Interviewer: The target is a Maribacter outer membrane protein with a beta-barrel domain.

Target sequence: MKQKLILFLTIINMGFLTHAQDEKLSVTVAYPLSVGDNFLANDNGIVDAGLQFRFLESSAFNFGLTANVGFFASSDNLGQFTIKNNVLLLQPRAYGEVNAETLNGFRPFFGLGYTIVNSSTKFNSDQTPDRSDSTGAINLNLGAAYDITNDLFAFVSYDYLNVSRDNPNQNNSFFETANVLKIGVGLRF

Starting binder: GLKRLKNAIKRLQEEKKEYKKKLKEAEKNGDKEKAAYYKKKIKIARQLLKAYGLWYYEDKEKEEKQ

Modelled complex:
């Protein structure tokens, strides 16, 4: 307990010092789109919001941390009742971006992290009980940002999710993976 | 129980696989009515799979805590 608290407080202090010196905080908003035949299939992207901290700089790369919250929902009629799904993604990552002024504002980026997947399914029928669940996934993130101004950028990205829990059908990856495309904008402070 | 849910998931995934085959056939033949029918069947199967999956994981968690 105390060692974890001390580590947490140390990380917060490092982030504060980096922020005050480098002005490397960004906020993002994006439209997320689920792709493929997997556990996010048919779920419509609503919104994704993110924070980025860039606190290690080199001539080729900038490194930092990102965190995103994504929301998906769907409603489908199955004859006698409607199924409503809600999915919340919480995505902390270590991330890097290319720091190459020769790319004229184009910034490829990558990230590796973890996604917490909170899912719920509701029925409008008394005969079928509602369900909810939470699980974790390894997350790989790839994309590129383009600087519109010194502070404003647009971006596209791809998130790969690989869920680490039991698969009820090992011959089918429906419950194991998900793919999310995002298009959005961000502001650097 | 858990075995029934596992079997139901497997059966539903096999049905979805068949719907995908029939969808490709309908698209190849230009049969727009059959294509729309199987697209709807696939969508329904996906929603049912998500519901069964959540139930499977809930029951599996209960079983592991015994």
């Amino acid at each position: 307990m105390k060692q974890k608290l001390i580590l947490f407080l140390t990380i917060i202090n490092m982030g504060f010092l980096t922020h005050a010196q480098d002005e490397k905080l960004s906020v993002t908003v994006a439209y997320p789109l689920s792709v493929g035949d997997n556990f996010l299939a048919n779920d419509n992207g609503i919104v994704d919001a993110g924070l980025q901290f860039r606190f290690l700089e080199s001539s080729a790369f900038n490194f930092g941390l990102t965190a995103n919250v994504g929301f998906f929902a769907s409603s489908d009629n199955l004859g006698q009742f409607t199924i409503k799904n809600n999915v919340l993604l919480l995505q902390p990552r270590a991330y890097g971006e290319v720091n190459a002024e020769t790319l004229n504002g184009f910034r490829p980026f990558f990230g590796l992290g973890y996604t917490i997947v909170n899912s719920s399914t509701k029925f409008n029928s008394d005969q079928t009980p509602d369900r909810s669940d939470s699980t974790g996934a390894i997350n790989l993130n790839l994309g590129a940002a383009y600087d519109i101004t010194n502070d404003l950028f647009a971006f596209v990205s791809y998130d790969y999710l690989n869920v680490s829990r039991d698969n009820p059908n090992q011959n089918n990856s429906f419950f194991e993976t998900a793919n999310v495309l995002k298009i959005g904008v961000g502001l650097r402070f | 129980g858990l075995k029934r849910l596992k079997n139901a998931i497997k059966r539903l995934q096999e049905e979805k696989k068949e719907y995908k085959k029939k969808l490709k056939e309908a698209e190849k033949n230009g049969d727009k009515e059959k294509a729309a029918y199987y697209k709807k069947k696939i969508k329904i199967a996906r929603q049912l799979l998500k519901a069964y999956g959540l139930w499977y994981y809930e029951d599996k968690e209960k079983e592991e805590k015994q």

Every structure and binding effect discussed here is predicted by computation, not measured.

The first design puts glutamine in place of binder Tyr57, which touches target Arg165 and hydrogen-bonds to the backbone of Asp166. Does this reduce predicted affinity?

Designer: Yes, it does. Glutamine keeps both contacts, so the ring's broader surface may matter. Binder Glu61 also ends up near the like-charged target Asp133.

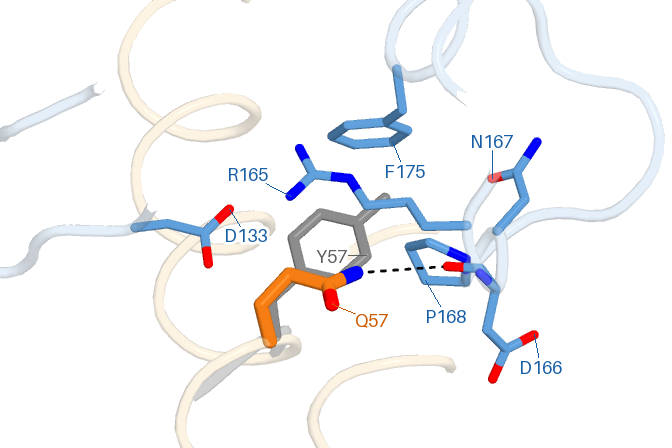
Glutamine in place of Tyr57 near target Arg165 and Asp166, with the old side chain gray, the new one orange and target residues blue. Only one of the repeated predictions is pictured each time, with dashes for its possible hydrogen bonds; the discussion ignores those that don't recur across predictions.

Interviewer: Phenylalanine in place of Lys6, which rests against target Pro168 from the first helix, would impair recognition. True?

Designer: True, predicted recognition suffers. The ring still meets Pro168, but binder Tyr56 loses its hydrogen bond to target Asp166, which may explain the cost.

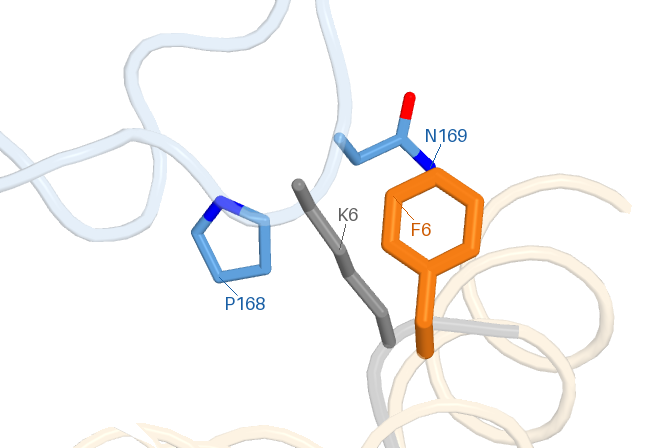
Phenylalanine in place of Lys6, beside target Pro168 and Asn169.

Interviewer: Binder Lys50 forms a salt bridge with target Asp43, hydrogen-bonds to the Ala41 backbone and touches Phe174. With glutamate there, should the design keep, gain or lose binding?

Designer: It is likely to lose a great deal, and no reliable bound structure emerges. Glutamate would presumably repel Asp43, and it cannot donate the hydrogen bond.

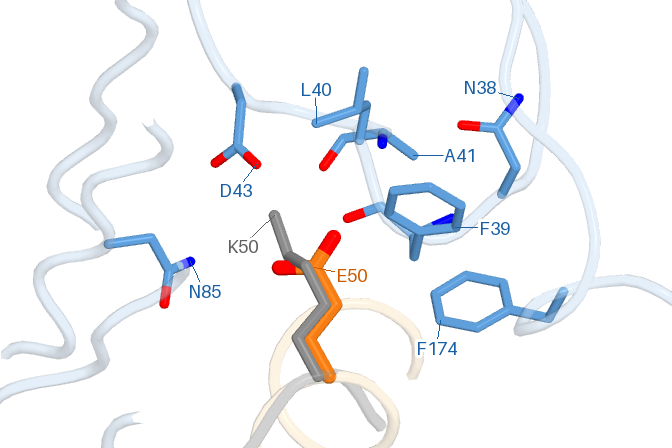
Glutamate in place of Lys50, overlaid on the incumbent's pose near target Ala41, Asp43 and Phe174.

Interviewer: Does methionine in place of Trp55, which lies against target Arg131, reduce affinity?

Designer: No, predicted affinity stays about level. Methionine also reaches Arg131, so an aromatic ring seems unnecessary. The starting design remains the incumbent.

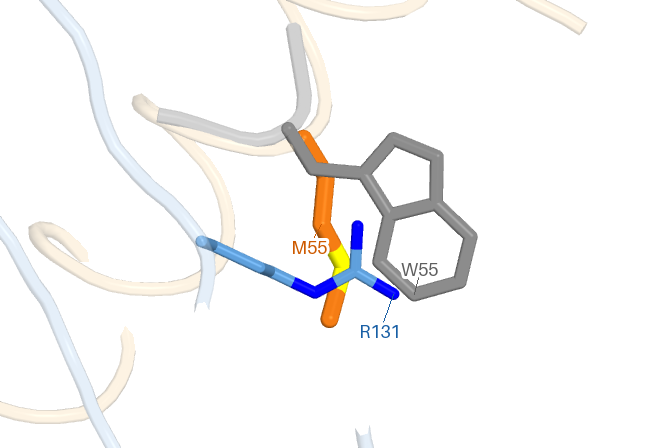
Methionine in place of Trp55, beside target Arg131.

Interviewer: Next come alanine in place of Ile9, methionine in place of Gln13, and phenylalanine in place of both Leu49 and Gly53. On the target, Ile9 contacts Pro168 and Phe175, Gln13 meets Asn169 and Asn172, Leu49 touches Phe174 and Phe175, and Gly53 grazes Phe175. Recognition would be impaired: true?

Designer: True, severely so in the prediction, which finds no convincing placement. Added bulk may crowd the target's phenylalanines, but no substitution can be singled out.

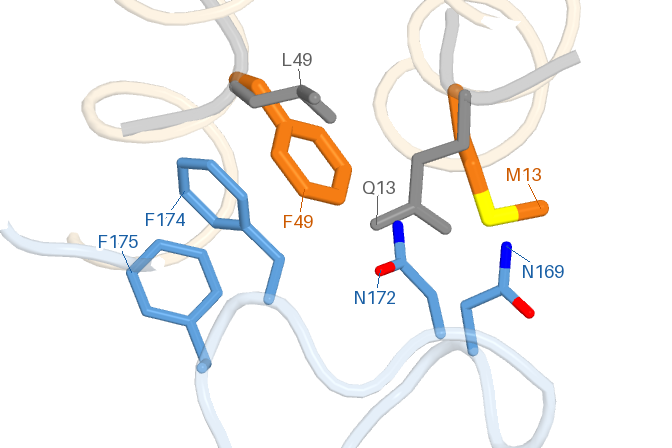
Methionine in place of Gln13 and phenylalanine in place of Leu49, near target Asn169, Asn172, Phe174 and Phe175.

Interviewer: With only tryptophan in place of Leu49, against those same phenylalanines, is binding kept, gained or lost?

Designer: A large loss is expected, with no dependable pose. Tryptophan is probably too big for the space leucine fills.

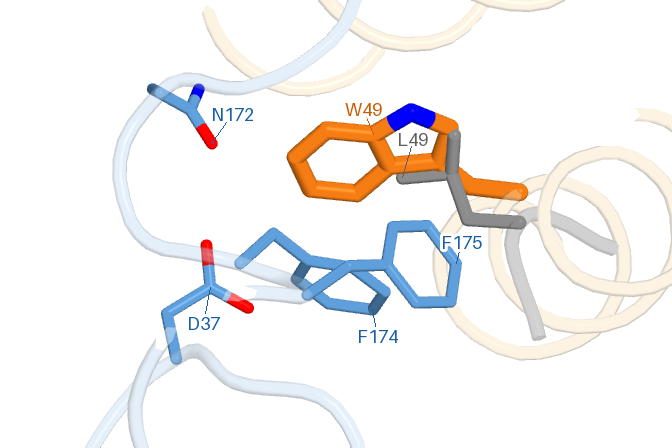
Tryptophan in place of Leu49, near target Phe174 and Phe175.

Interviewer: Binder Gln47 hydrogen-bonds to target Asp76 and Asn85. Does histidine in its place lower affinity?

Designer: No, the computed affinity hardly moves. Histidine preserves those bonds, adds another to target Asn42 and touches Ile83. Packing lost at binder Lys6, Gln13 and Lys43 may offset that. The incumbent stays.

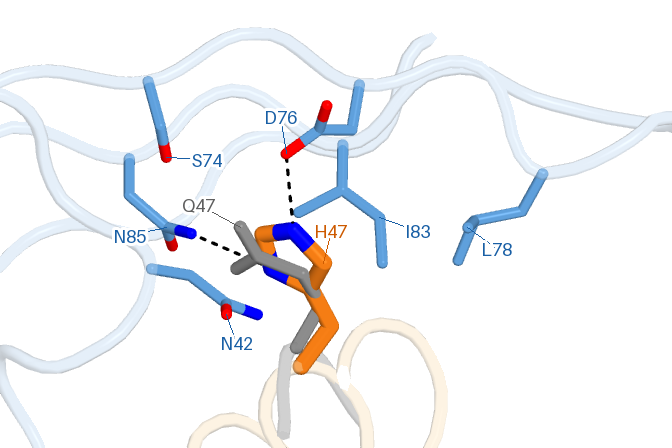
Histidine in place of Gln47, among target Asn42, Asp76, Ile83 and Asn85.

Interviewer: Serine in place of Tyr57, the partner of target Arg165 and Asp166, would impair recognition. True?

Designer: True, according to the prediction. Serine scarcely reaches either, and binder Tyr56 loses its bond to Asp166. As with glutamine, a smaller side chain seems a poor replacement for the ring.

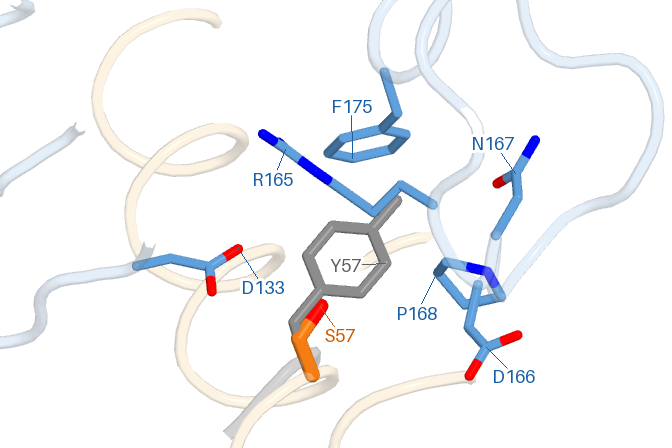
Serine in place of Tyr57, near target Arg165 and Asp166.

Interviewer: Now take methionine in place of Gln47, phenylalanine in place of Leu48, glutamate in place of Lys50 and leucine in place of Lys60. Gln47 bonds to target Asp76 and Asn85, Leu48 brushes Leu78, and the lysines pair with Asp43 and Asp166 respectively. Keep, gain or lose?

Designer: Likely to lose heavily. Methionine and phenylalanine pack against target Leu78 and Ile83, but both salt bridges and the bond to Asp76 disappear. Glutamate bonds to Asn85 yet sits near Asp43's negative charge. It is a suspect, having been very costly alone.

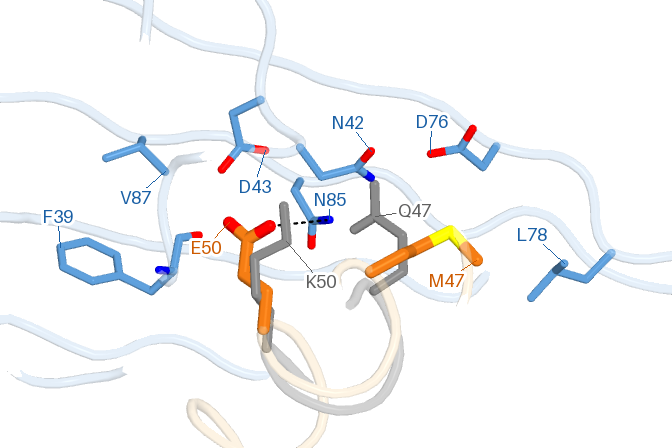
Glutamate in place of Lys50 and methionine in place of Gln47, near target Asp43, Asp76, Leu78 and Asn85.

Interviewer: Binder Lys43 contacts target Asn42 and forms a salt bridge with Asp76. Does arginine in its place reduce affinity?

Designer: No, it raises predicted affinity, and this design becomes the incumbent. Arginine keeps those contacts and also packs against Asp76, while binder Gln47 gains a hydrogen bond to Asn42. The broader charged group probably suits this polar patch.

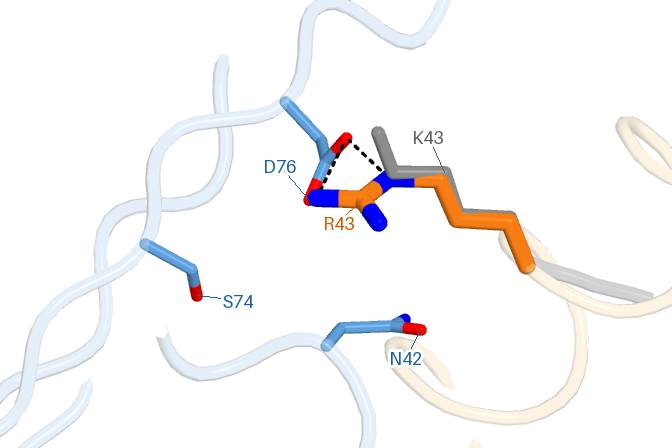
Arginine in place of Lys43, near target Asn42, Ser74 and Asp76.

Interviewer: Onto that go leucine in place of Gln13, aspartate in place of Glu14, asparagine in place of Lys50 and methionine in place of Leu54. Gln13 bonds to target Asn169 and Asn172, Glu14 has no lasting partner, Lys50 meets Ala41, Asp43 and Phe174, and Leu54 touches Ser120, Arg131 and Asp133. These would impair recognition: true?

Designer: Not true; predicted recognition improves, and all are carried forward. Leu13 gives up the hydrogen bonds but reaches target Phe174. Asn50 trades the salt bridge for packing on target Phe39 and a bond to its backbone, while still touching Phe174. Met54 spans target Ser119, Thr121, Arg131 and Asp133, and Asp14 stays unengaged. Better packing may be responsible, though the credit belongs to the set.

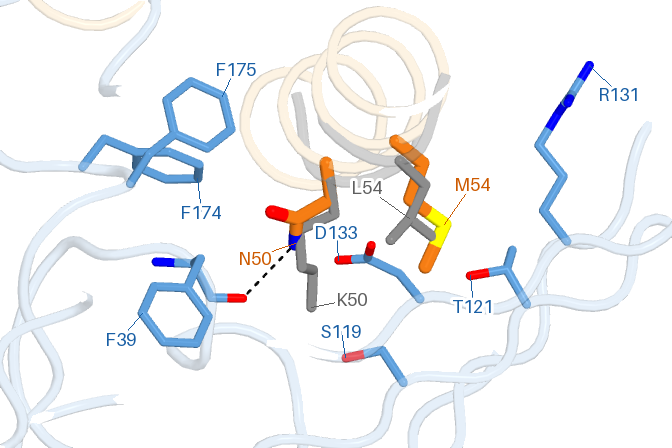
Asparagine in place of Lys50 and methionine in place of Leu54, near target Phe39, Ser119, Thr121, Arg131, Asp133 and Phe174.

Interviewer: Consider methionine in place of Lys6, alanine in place of Leu49, tyrosine in place of Gly53 and glutamate in place of Tyr57. The originals lie along target Arg165, Asp166, Pro168, Phe174 and Phe175. Is binding kept, gained or lost?

Designer: A steep loss is predicted, without a credible complex. Alanine may leave a gap, tyrosine may crowd Phe175, and glutamate may repel Asp166; their effects cannot be separated.

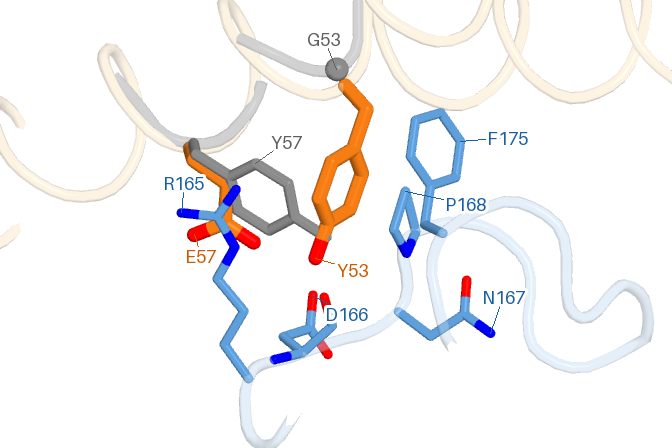
Glutamate in place of Tyr57 and tyrosine in place of Gly53, overlaid on the incumbent's pose near target Arg165, Asp166 and Phe175.

Interviewer: In this incumbent, Tyr57 still contacts target Arg165 and Asp166. Does glutamine in its place reduce affinity here?

Designer: Yes, sharply, in the prediction, and this time no trustworthy pose appears. The ring again seems important, but the contacts don't explain the greater penalty.

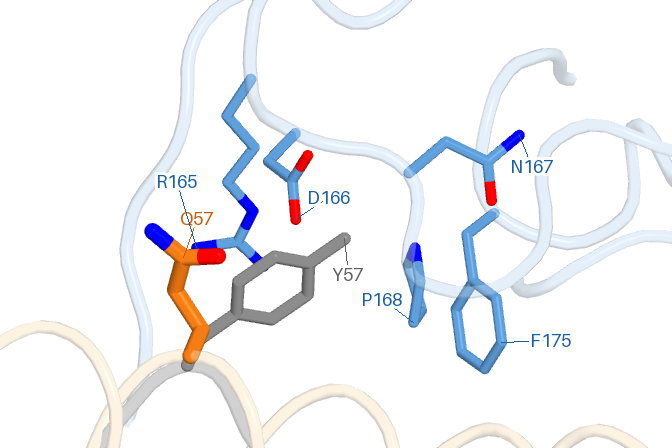
Glutamine in place of Tyr57, overlaid on the incumbent's pose near target Arg165 and Asp166.

Interviewer: Next are tyrosine in place of Lys20, methionine in place of Leu49, glutamine in place of Met54 and leucine in place of Tyr56. Lys20 pairs with target Asp37, Leu49 meets Phe174 and Phe175, Met54 covers the strands around Thr121, and Tyr56 bonds to Asp166. Recognition would suffer: true?

Designer: True, greatly, as modelled, with no clear binding arrangement. Removing a salt bridge, a hydrogen-bonding hydroxyl and nonpolar surface together may be too much.

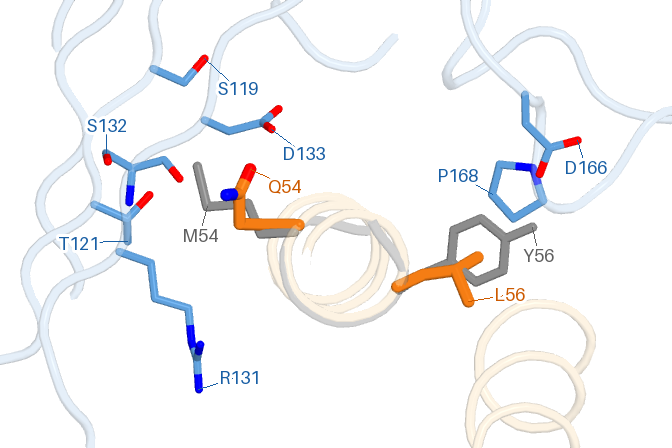
Glutamine in place of Met54 and leucine in place of Tyr56, overlaid on the incumbent's pose near target Thr121, Arg131, Asp166 and Pro168.

Interviewer: Lys10 now only skims target Asn169. With serine in its place, does the binder keep, gain or lose binding?

Designer: Likely to keep it. Serine hydrogen-bonds to Asn169, but such an apparently peripheral bond may add little. The incumbent is unchanged.

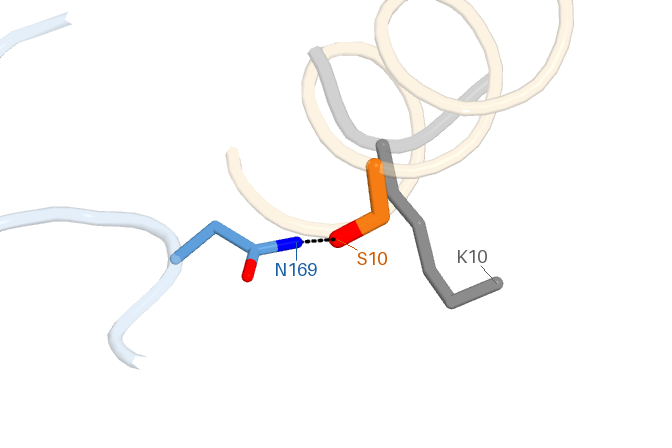
Serine in place of Lys10, beside target Asn169.

Interviewer: Take methionine in place of Lys16, proline in place of Arg43, alanine in place of Ile44 and phenylalanine in place of Leu48. Lys16 pairs with target Asp37, Arg43 engages Asn42 and Asp76, Ile44 touches Leu78, and Leu48 has no stable contact. Does affinity fall?

Designer: Yes, predicted affinity falls far, and the binder's position is unresolved. Salt bridges are removed and proline could distort the second helix, though neither cause is isolated.

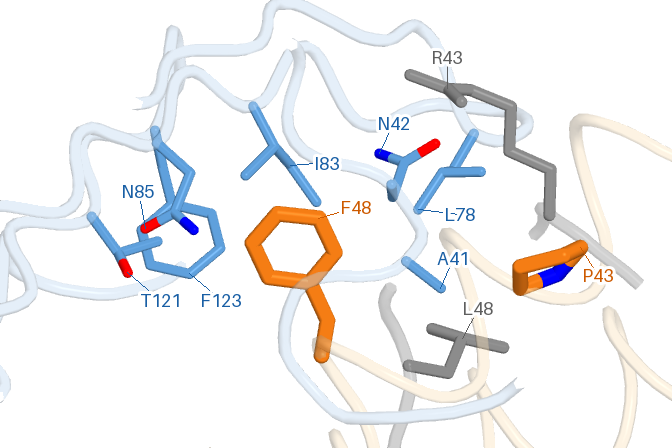
Proline in place of Arg43 and phenylalanine in place of Leu48, near target Asn42, Leu78 and Ile83.

Interviewer: Alanine in place of Gly53, which just brushes target Phe175, would impair recognition. True?

Designer: True, and the predicted loss is large, leaving no reliable pose. Even a methyl group may prevent the helix from approaching Phe175, which fits the losses in designs carrying aromatic residues here.

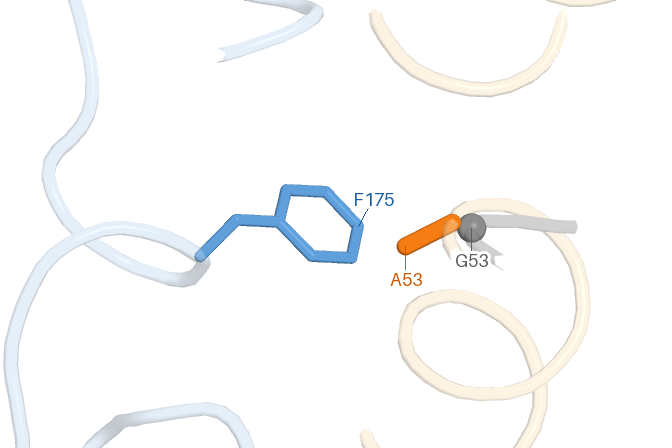
Alanine in place of Gly53, overlaid on the incumbent's pose beside target Phe175.

Interviewer: Which design is best overall?

Designer: The one with Leu13, Asp14, Arg43, Asn50 and Met54. It is predicted to bind better than the start, with a confidently modelled interface.

Its sequence: GLKRLKNAIKRLLDEKKEYKKKLKEAEKNGDKEKAAYYKKKIRIARQLLNAYGMWYYEDKEKEEKQ

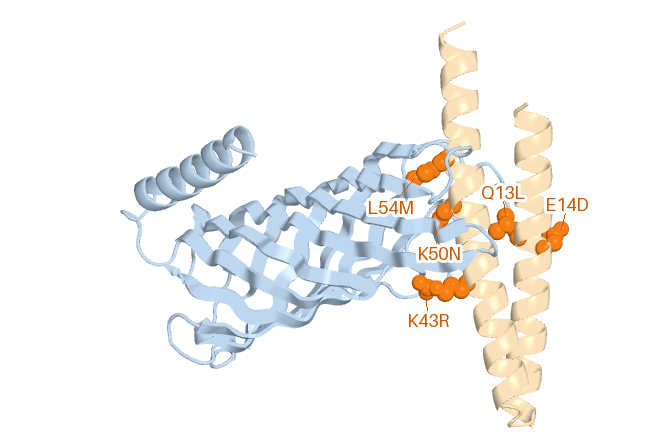
The final complex, with the target pale blue, the binder pale orange and side chains that differ from the start as orange spheres.

Interviewer: What does this target want from a binder?

Designer: The predictions favor a close nonpolar fit around target Phe174 and Phe175, supplied by binder Ile9, Leu13 and Leu49, with glycine at 53. They favor positive charges facing the target's aspartates: binder Lys16, Lys20 and Arg46 at Asp37, Arg43 at Asp76, and Lys60 near Asp166. Binder Tyr56 and Tyr57 add rings and hydrogen bonds along the target's Asp166 loop.

Binder position 47 accepts glutamine or histidine as a hydrogen-bonding partner, and the best design combines a neutral donor at 50 with methionine at 54. Positions 10 and 55 show some tolerance. The predictions argue against glutamate at 50, tryptophan at 49, phenylalanine at 6, smaller replacements for Tyr57 and even a methyl group at 53.